The target is a SmpA/OmlA family protein from *Cesiribacter andamanensis*, possibly a single domain of it, and the binder is a nanobody. Every structure and every effect on binding described here comes from a structure prediction model's view of the interface, and nothing was measured. Residues are numbered sequentially along each chain as shown.

Target sequence: MSMRLLPILMLLLTGCSAEQDIQAWGRQYRQQQDYQSLKQVVARFPAGADTAYLSRLLGDPINMGFDYHYLVDSTGPDGCPVGAVFHISPEGTIDHWWLDQICE

Starting binder sequence: QVQLVESGGGLVQAGGSLRLSCAASGRTSILNVMGWFRQAPGKEREFVAAISLSGGSTYYADSVKGRFTISRDNAKNTVYLQMNSLKPEDTAVYYCAADIVPQTRPGSDFFYDYWGQGTQVTVSS

Predicted starting complex, target first:
Amino acid sequence: MSMRLLPILMLLLTGCSAEQDIQAWGRQYRQQQDYQSLKQVVARFPAGADTAYLSRLLGDPINMGFDYHYLVDSTGPDGCPVGAVFHISPEGTIDHWWLDQICE
Amino acid sequence: QVQLVESGGGLVQAGGSLRLSCAASGRTSILNVMGWFRQAPGKEREFVAAISLSGGSTYYADSVKGRFTISRDNAKNTVYLQMNSLKPEDTAVYYCAADIVPQTRPGSDFFYDYWGQGTQVTVSS
């Protein structure tokens, strides 16, 4: 048996729990822009993350300056696009986020 | 996976009181909000009350403010709706609802992913 990958494999397996769940949902959103994946990302989004982390997770945003928006390919009960909003603090961290209809 | 089970419905005379319970089971730690909706025959489902599980903020439909109170167990697995001064127009099936994300519009049923089977409340005149 090769010792080459055993510690690395164990590290990868132990590192897969919560972080891989959000990474998997983020990858699905980047591919499909579906409601379920975005909602799961919003529910699992870590405190203290910055815009670089968010962009790696969900891709290029609709950049509103103080907010990043990510839409899904559906509309809400009022006919507005559905999506997530990530508010950006002056320090560049995401301090508040939610999923809702985004009405003009 | 989360399951919601309502209890406490029944028949009551106008002016009376009932207390509804909603027990959540399964992966309840992911829940961020729980609330109550109701649907009378031939009517659209309408919001009644909701409580934020992260901050404890409560929200009420105008038609029930001052008469109904939503509360939660300290363990956060059960939510209650105390219904006082009941009127015939409160007759409906009452549904518990919950979701995993914060609700900016607690009164919109569109974003609640988890629902109970409902419990009948009948208020006789």

The starting design sits on the target almost entirely through its long third loop, CDR3. At one end, binder Asp99 and Asp113 both form salt bridges with target Lys39, while Ile100 and Val101 rest on the nonpolar side of the same helix, around Val42 and Ala43. In the middle, Thr104 lies against target Trp98 and hydrogen-bonds to Asp100, and Arg105 forms a salt bridge with that aspartate. At the other end, Phe110 covers Gly76 and Pro77, and Phe111 nestles among Tyr35, Val82, Leu99, Asp100 and Gln101. Outside CDR3, Arg27 lies near target Arg44, a pairing of like charges.

## Phe110→Leu

Versus the starting design, the Phe110→Leu mutant is probably the weaker binder. Phe110 lies against target Gly76 and Pro77; Leu110 has no reliably modelled position there. A likely reason is that leucine, smaller and not aromatic, covers the proline less well. Phe110 stays.

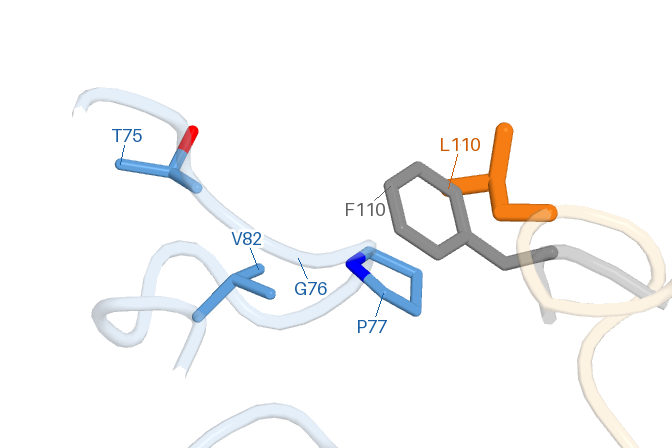
Phe110 (gray) and its replacement Leu110 (orange), with target residues Thr75, Gly76, Pro77 and Val82 in blue. Each close-up shows one of several predicted models, with close polar atoms joined by dashes; the discussion ignores those that don't recur across predictions.

## Gln103→Arg

The Gln103→Arg mutant is predicted to outperform the working design by a large margin. Gln103 has no steady contact with the target, whereas Arg103 lies against target Asp100 and forms a salt bridge with it. The neighbors rearrange: Pro102 now rests on Trp97 and Trp98 and pairs backbone to backbone with Leu99, while Arg105 gives up its own salt bridge to Asp100. The gain probably owes something to placing a positive charge beside an acidic residue. Arg103 is carried forward.

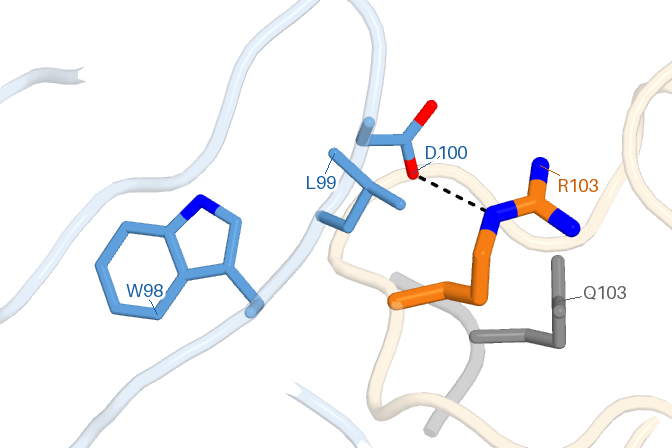
The Gln103→Arg mutation, shown with target residues Trp98, Leu99 and Asp100.

## Val101→Asp

The thing to know about Val101→Asp is that it is predicted to weaken the interaction with the target severely. Val101 packs against target Lys39, Val42, Ala43 and Leu99; Asp101 keeps only Lys39. The binder also shifts in the model, and Pro102 loses its contacts with Trp97, Trp98 and Leu99. A charged side chain is probably a poor substitute for valine among nonpolar neighbors, even with a lysine close by. Val101 is retained.

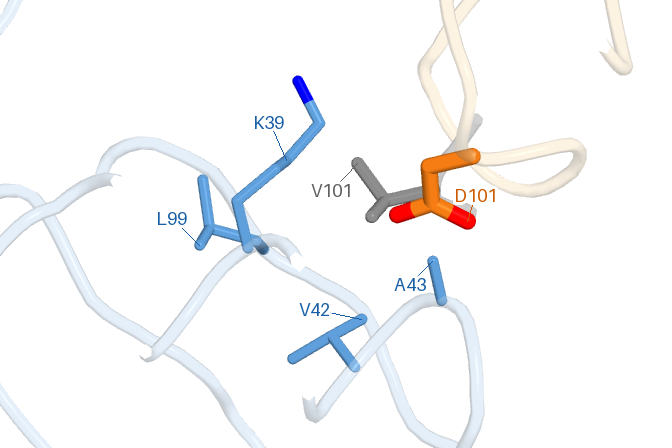
The Val101→Asp mutation, shown with target residues Lys39, Val42, Ala43 and Leu99.

## Phe111→Leu

Carrying Phe111→Leu, the binder forms an interaction with the target that is predicted to be weaker than that of the working design. Phe111 touches Tyr35, Val82, Asp100 and Gln101, and its backbone hydrogen-bonds to Lys39. Leu111 keeps that hydrogen bond, Tyr35 and Asp100 and picks up Leu99, but gives up Val82 and Gln101. Phe110 moves onto those two, and Arg103 no longer packs on Asp100. In this setting, the smaller side chain probably fills the site less well. Phe111 stays.

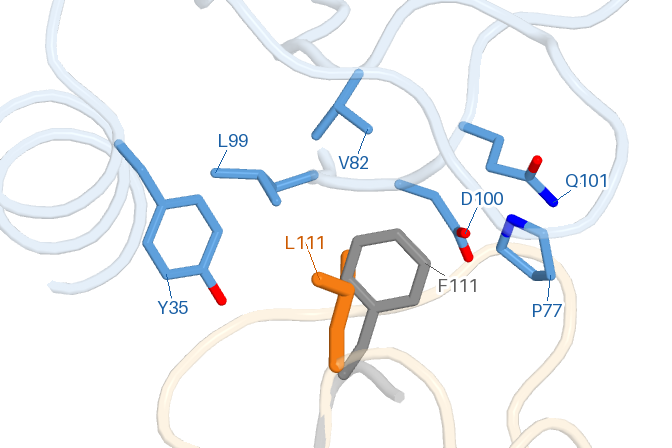
The Phe111→Leu mutation, shown with target residues Tyr35, Pro77, Val82, Leu99, Asp100 and Gln101.

## Val33→Thr + Pro102→Glu + Arg103→Ser

Bearing Val33→Thr + Pro102→Glu + Arg103→Ser, the binder is expected to bind the target far less strongly. Residue 33, in CDR1, has no steady target contact before or after. Pro102 loses its packing on Trp97 and Trp98 and its backbone pairing with Leu99, and Arg103 loses its salt bridge with Asp100; neither Glu102 nor Ser103 makes a steady contact in return. Arg105 recovers a salt bridge with Asp100, but the binder shifts. Losing both anchors may explain the drop, though the mutations cannot be judged separately. None is kept.

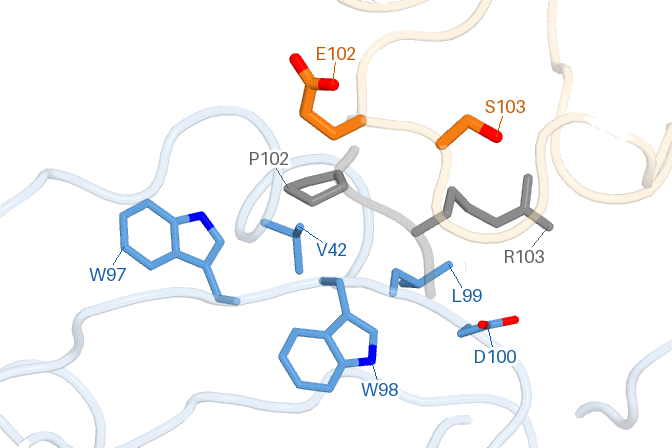
The Pro102→Glu and Arg103→Ser mutations, shown with target residues Val42, Trp97, Trp98, Leu99 and Asp100.

## Phe111→Tyr

The Phe111→Tyr change is predicted to hurt binding. Yet Tyr111 keeps everything Phe111 has: Tyr35, Val82, Asp100, Gln101 and the backbone hydrogen bond to Lys39. The differences lie elsewhere, as Arg103 gives up its salt bridge with Asp100 and ends up near the like-charged Lys39, and Pro102 leaves Trp97. The contacts at position 111 do not explain the result. Phe111 remains.

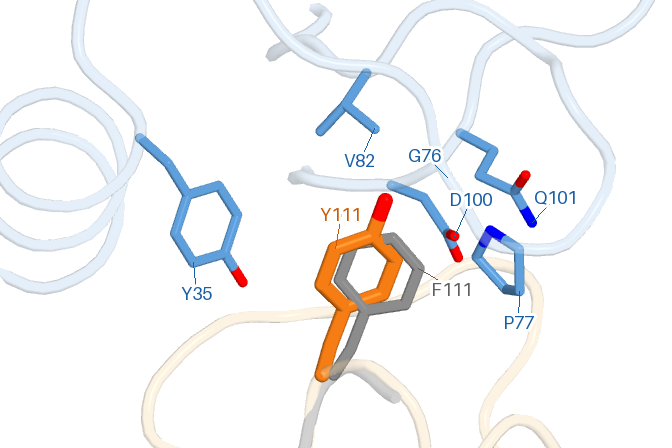
The Phe111→Tyr mutation, shown with target residues Tyr35, Gly76, Pro77, Val82, Asp100 and Gln101.

## Asp113→Tyr

Versus the working design, the Asp113→Tyr mutant is probably a much weaker binder. Asp113 forms a salt bridge with target Lys39, and Tyr113 cannot be placed with confidence. Tyrosine carries no negative charge to offer the lysine, which probably accounts for at least part of the loss. Asp113 is kept.

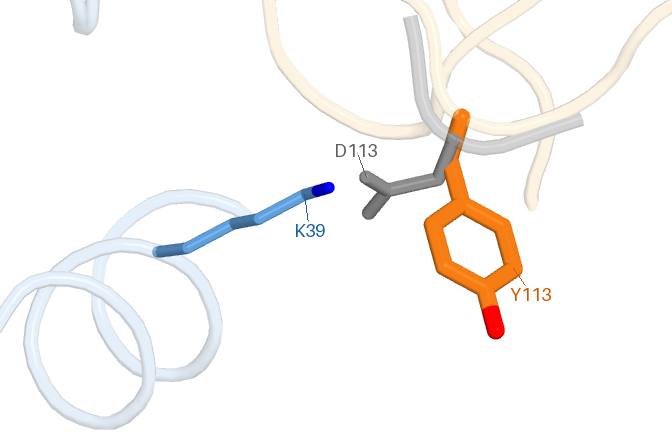
The Asp113→Tyr mutation, shown with target residue Lys39.

## Arg103→Leu

The Arg103→Leu mutant is predicted to underperform the working design by a wide margin. Arg103 packs on target Asp100 and forms a salt bridge with it; Leu103 makes only slight contact with Leu99. Arg105 takes up a salt bridge with Asp100, but Pro102 comes away from Trp97 and Trp98. A nonpolar side chain has no charge to offer this acidic spot, which is probably why it does poorly. Arg103 stays.

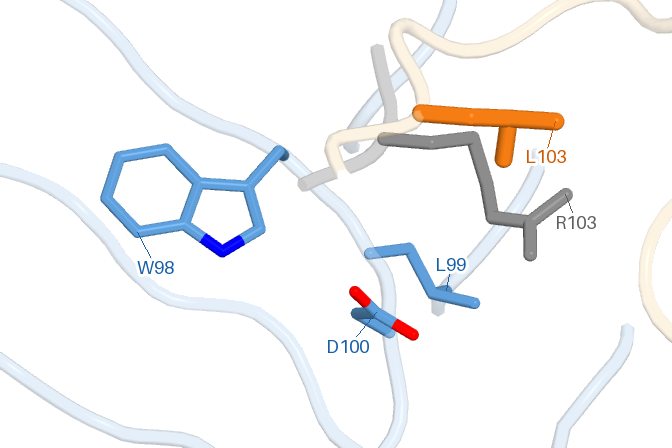
The Arg103→Leu mutation, shown with target residues Trp98, Leu99 and Asp100.

## Thr104→Lys

The thing to know about Thr104→Lys is that it is predicted to strengthen the interaction with the target. Thr104 packs on Trp98, and its backbone hydrogen-bonds to Asp100. Lys104 keeps both contacts and also lies against Asp100. Arg103, meanwhile, trades its salt bridge with Asp100 for a side-chain hydrogen bond to the backbone of Leu99, and sits near Lys39. The added positive charge beside Asp100 probably helps. Lys104 joins Arg103 in the working design.

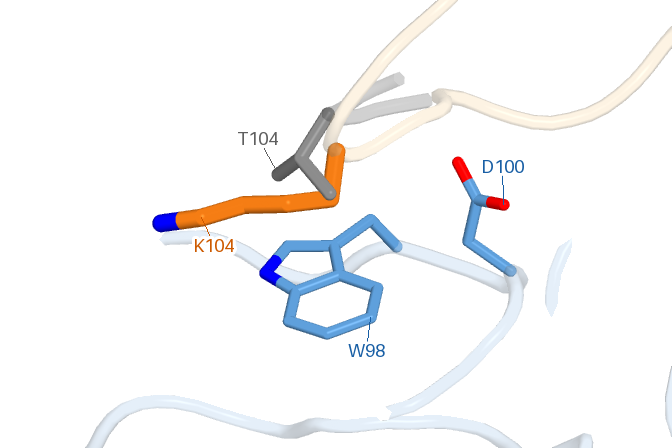
The Thr104→Lys mutation, shown with target residues Trp98 and Asp100.

## Phe111→Gln

Carrying Phe111→Gln, the binder forms an interaction with the target that is predicted to be weaker than that of the working design. Phe111 now reaches Tyr35, Pro77, Val82, Asp100 and Gln101. Gln111 hydrogen-bonds to Tyr35 and packs on it, and its backbone bonds to Lys39, but the remaining contacts go. Phe110 moves onto Gln101. The polar side chain probably gives up more nonpolar contact than its hydrogen bond repays. Phe111 is retained.

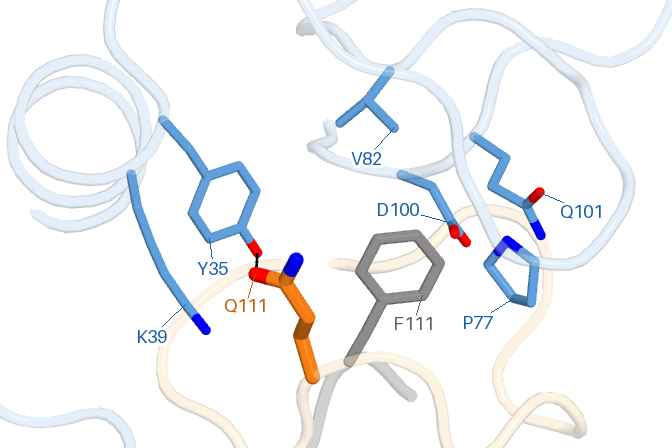
The Phe111→Gln mutation, shown with target residues Tyr35, Lys39, Pro77, Val82, Asp100 and Gln101.

## Ile100→Leu + Lys104→Leu + Asp113→Trp

Bearing Ile100→Leu + Lys104→Leu + Asp113→Trp, the binder is expected to bind the target far less strongly. Ile100 packs on Lys39 and Ala43, Lys104 on Trp98 and Asp100, and Asp113 forms a salt bridge with Lys39. None of the replacements has a confident position. The set removes a positive charge near Asp100 and a negative one near Lys39, a plausible cause, but the share of each mutation is unknown. All are dropped.

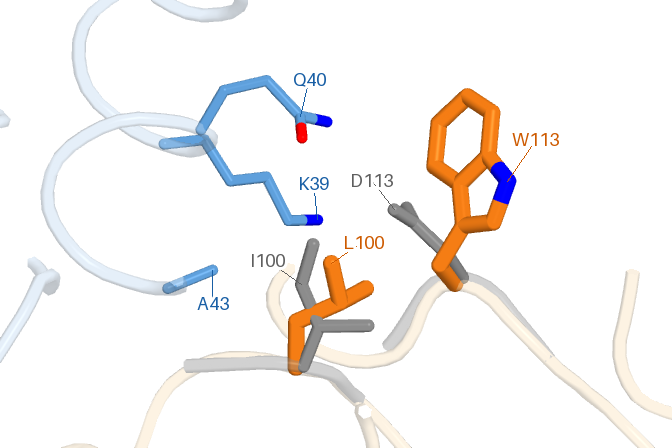
The Ile100→Leu and Asp113→Trp mutations, with the mutant laid onto the earlier design's pose and target residues Lys39, Gln40 and Ala43 shown.

## Phe110→Trp

The Phe110→Trp change is predicted to be roughly neutral for binding. Phe110 packs on Pro77 alone, while the larger Trp110 spreads over Gly76, Pro77, Val82 and Gln101. In exchange, Phe111 loses its own contact with Pro77. The wider aromatic surface may be offset by that loss. The working design keeps Phe110.

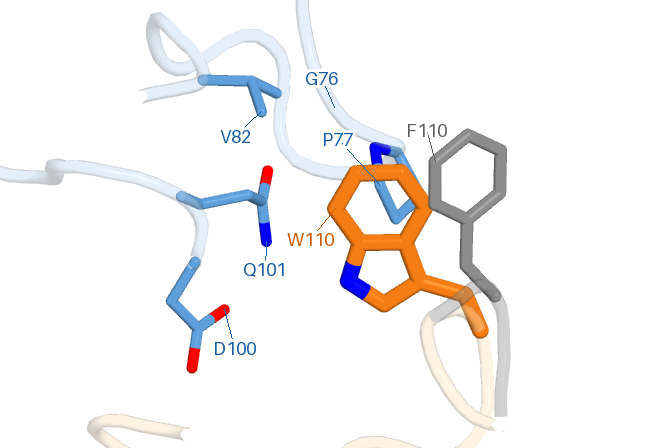
The Phe110→Trp mutation, shown with target residues Gly76, Pro77, Val82, Asp100 and Gln101.

## Asp99→Trp + Phe110→Val + Phe111→His

Versus the working design, the Asp99→Trp + Phe110→Val + Phe111→His mutant is probably a much weaker binder. Asp99 forms a salt bridge with Lys39, Phe110 covers Pro77, and Phe111 fills the site around Tyr35 and Val82. No replacement is confidently placed. Losing the charge pair together with both phenylalanines is a likely cause, without showing which loss matters most. None of these mutations is kept.

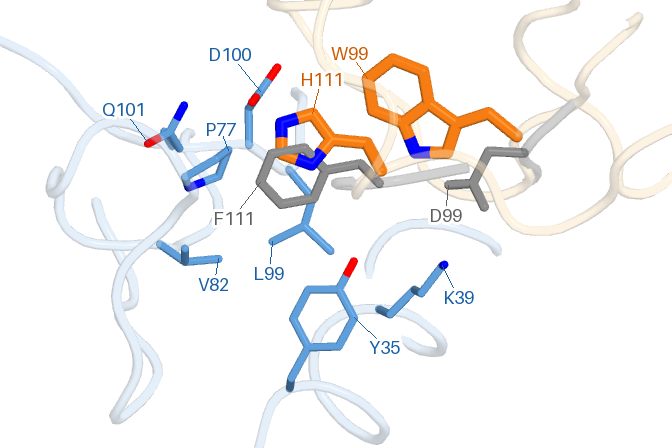
The Asp99→Trp and Phe111→His mutations, with the mutant laid onto the earlier design's pose and target residues Tyr35, Lys39, Pro77, Val82, Leu99, Asp100 and Gln101 shown.

## Arg103→Glu + Arg105→Met + Phe111→Trp

The Arg103→Glu + Arg105→Met + Phe111→Trp mutant is predicted to underperform the working design badly. Arg103 packs on Asp100 and bonds to the backbone of Leu99; Glu103 only grazes Trp98 and Leu99. Arg105's backbone hydrogen bond to Asp100 disappears with Met105. Trp111 holds Val82, Asp100 and Gln101 and gains Leu99, but leaves Tyr35 and Pro77. Swapping positive charge for negative near Asp100 is probably unfavorable, though the three changes cannot be separated. All are set aside.

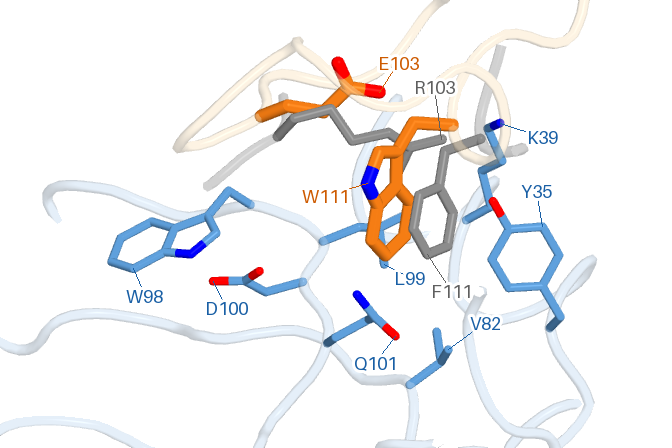
The Arg103→Glu and Phe111→Trp mutations, shown with target residues Tyr35, Lys39, Val82, Trp98, Leu99, Asp100 and Gln101.

## Arg105→Lys + Phe110→Trp + Phe111→Leu

The thing to know about Arg105→Lys + Phe110→Trp + Phe111→Leu is that together they are predicted to strengthen the interaction with the target. Lys105 keeps the backbone hydrogen bond to Asp100. Trp110 holds Pro77 and adds Val82 and Gln101, both previously touched by Phe111, while Leu111 makes only slight contact with Asp100. The large aromatic at 110 may take over much of the work of Phe111, but the gain belongs to the set. All three mutations are carried forward.

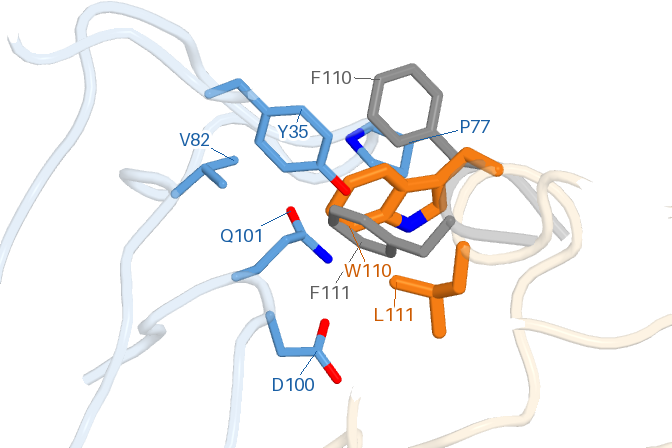
The Phe110→Trp and Phe111→Leu mutations, shown with target residues Tyr35, Pro77, Val82, Asp100 and Gln101.

## Lys104→Ser + Lys105→Arg + Trp110→Ile

Carrying Lys104→Ser + Lys105→Arg + Trp110→Ile, the binder forms an interaction with the target that is predicted to be far weaker than that of the working design. Ser104 still packs on Trp98 and hydrogen-bonds to it, but no longer packs on Asp100. Arg105 keeps its backbone bond to Asp100 and adds Cys103. Ile110 holds Pro77 but not Val82 or Gln101. Less positive charge near Asp100 and less aromatic cover are the probable causes, in unknown proportion. The mutations are rejected.

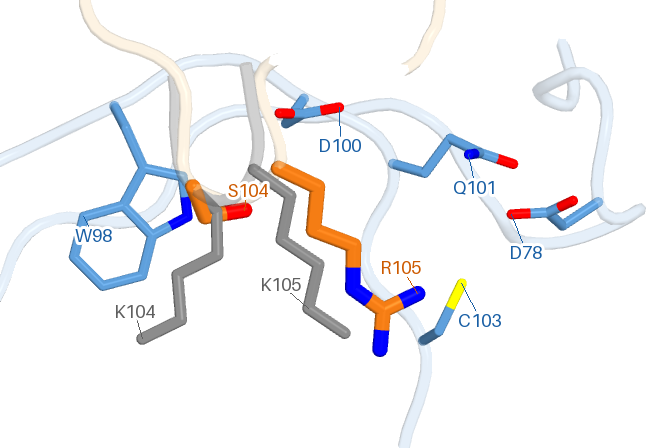
The Lys104→Ser and Lys105→Arg mutations, shown with target residues Asp78, Trp98, Asp100, Gln101 and Cys103.

## The best design

The best design overall is the one carrying Gln103→Arg, Thr104→Lys, Arg105→Lys, Phe110→Trp and Phe111→Leu, and it is predicted to bind far more strongly than the starting design.

Final binder sequence: QVQLVESGGGLVQAGGSLRLSCAASGRTSILNVMGWFRQAPGKEREFVAAISLSGGSTYYADSVKGRFTISRDNAKNTVYLQMNSLKPEDTAVYYCAADIVPRKKPGSDWLYDYWGQGTQVTVSS

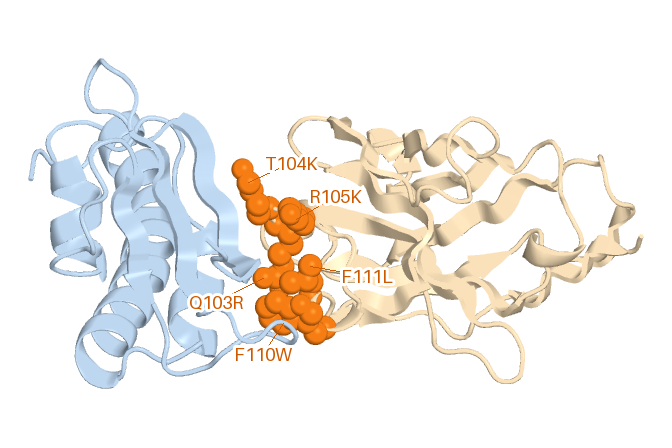
The whole final complex, with the target in pale blue, the binder in pale orange, and the side chains that differ from the starting design as orange spheres.

## What this target wants from a binder

The predictions favor a CDR3 that matches charge at both ends of its path and keeps nonpolar bulk between and beyond. Near target Lys39, they favor acidic side chains. Replacing Asp113 with tyrosine alone is costly; Asp99 probably plays a similar part, but was changed only alongside other residues. Next to them, position 101 wants a nonpolar side chain such as valine against Val42 and Ala43, and an aspartate there is best avoided.

Near target Asp100, positive charge is favored. Arginine at 103 is the best-supported choice, since leucine alone loses heavily, and lysine at 104 adds to it. At 105, arginine and lysine were exchanged only within sets, so the choice between them stays open. Pro102 is worth keeping for its contacts with Trp97, Trp98 and Leu99, though it too was replaced only in company.

Over target Pro77 and Val82, position 110 favors a large aromatic: phenylalanine and tryptophan score about alike on their own, and leucine does worse. Position 111 depends on its surroundings. With Phe110 in place, phenylalanine is preferred there over leucine, tyrosine or glutamine; leucine is accepted once Trp110 and Lys105 are present. The two positions are therefore best designed together.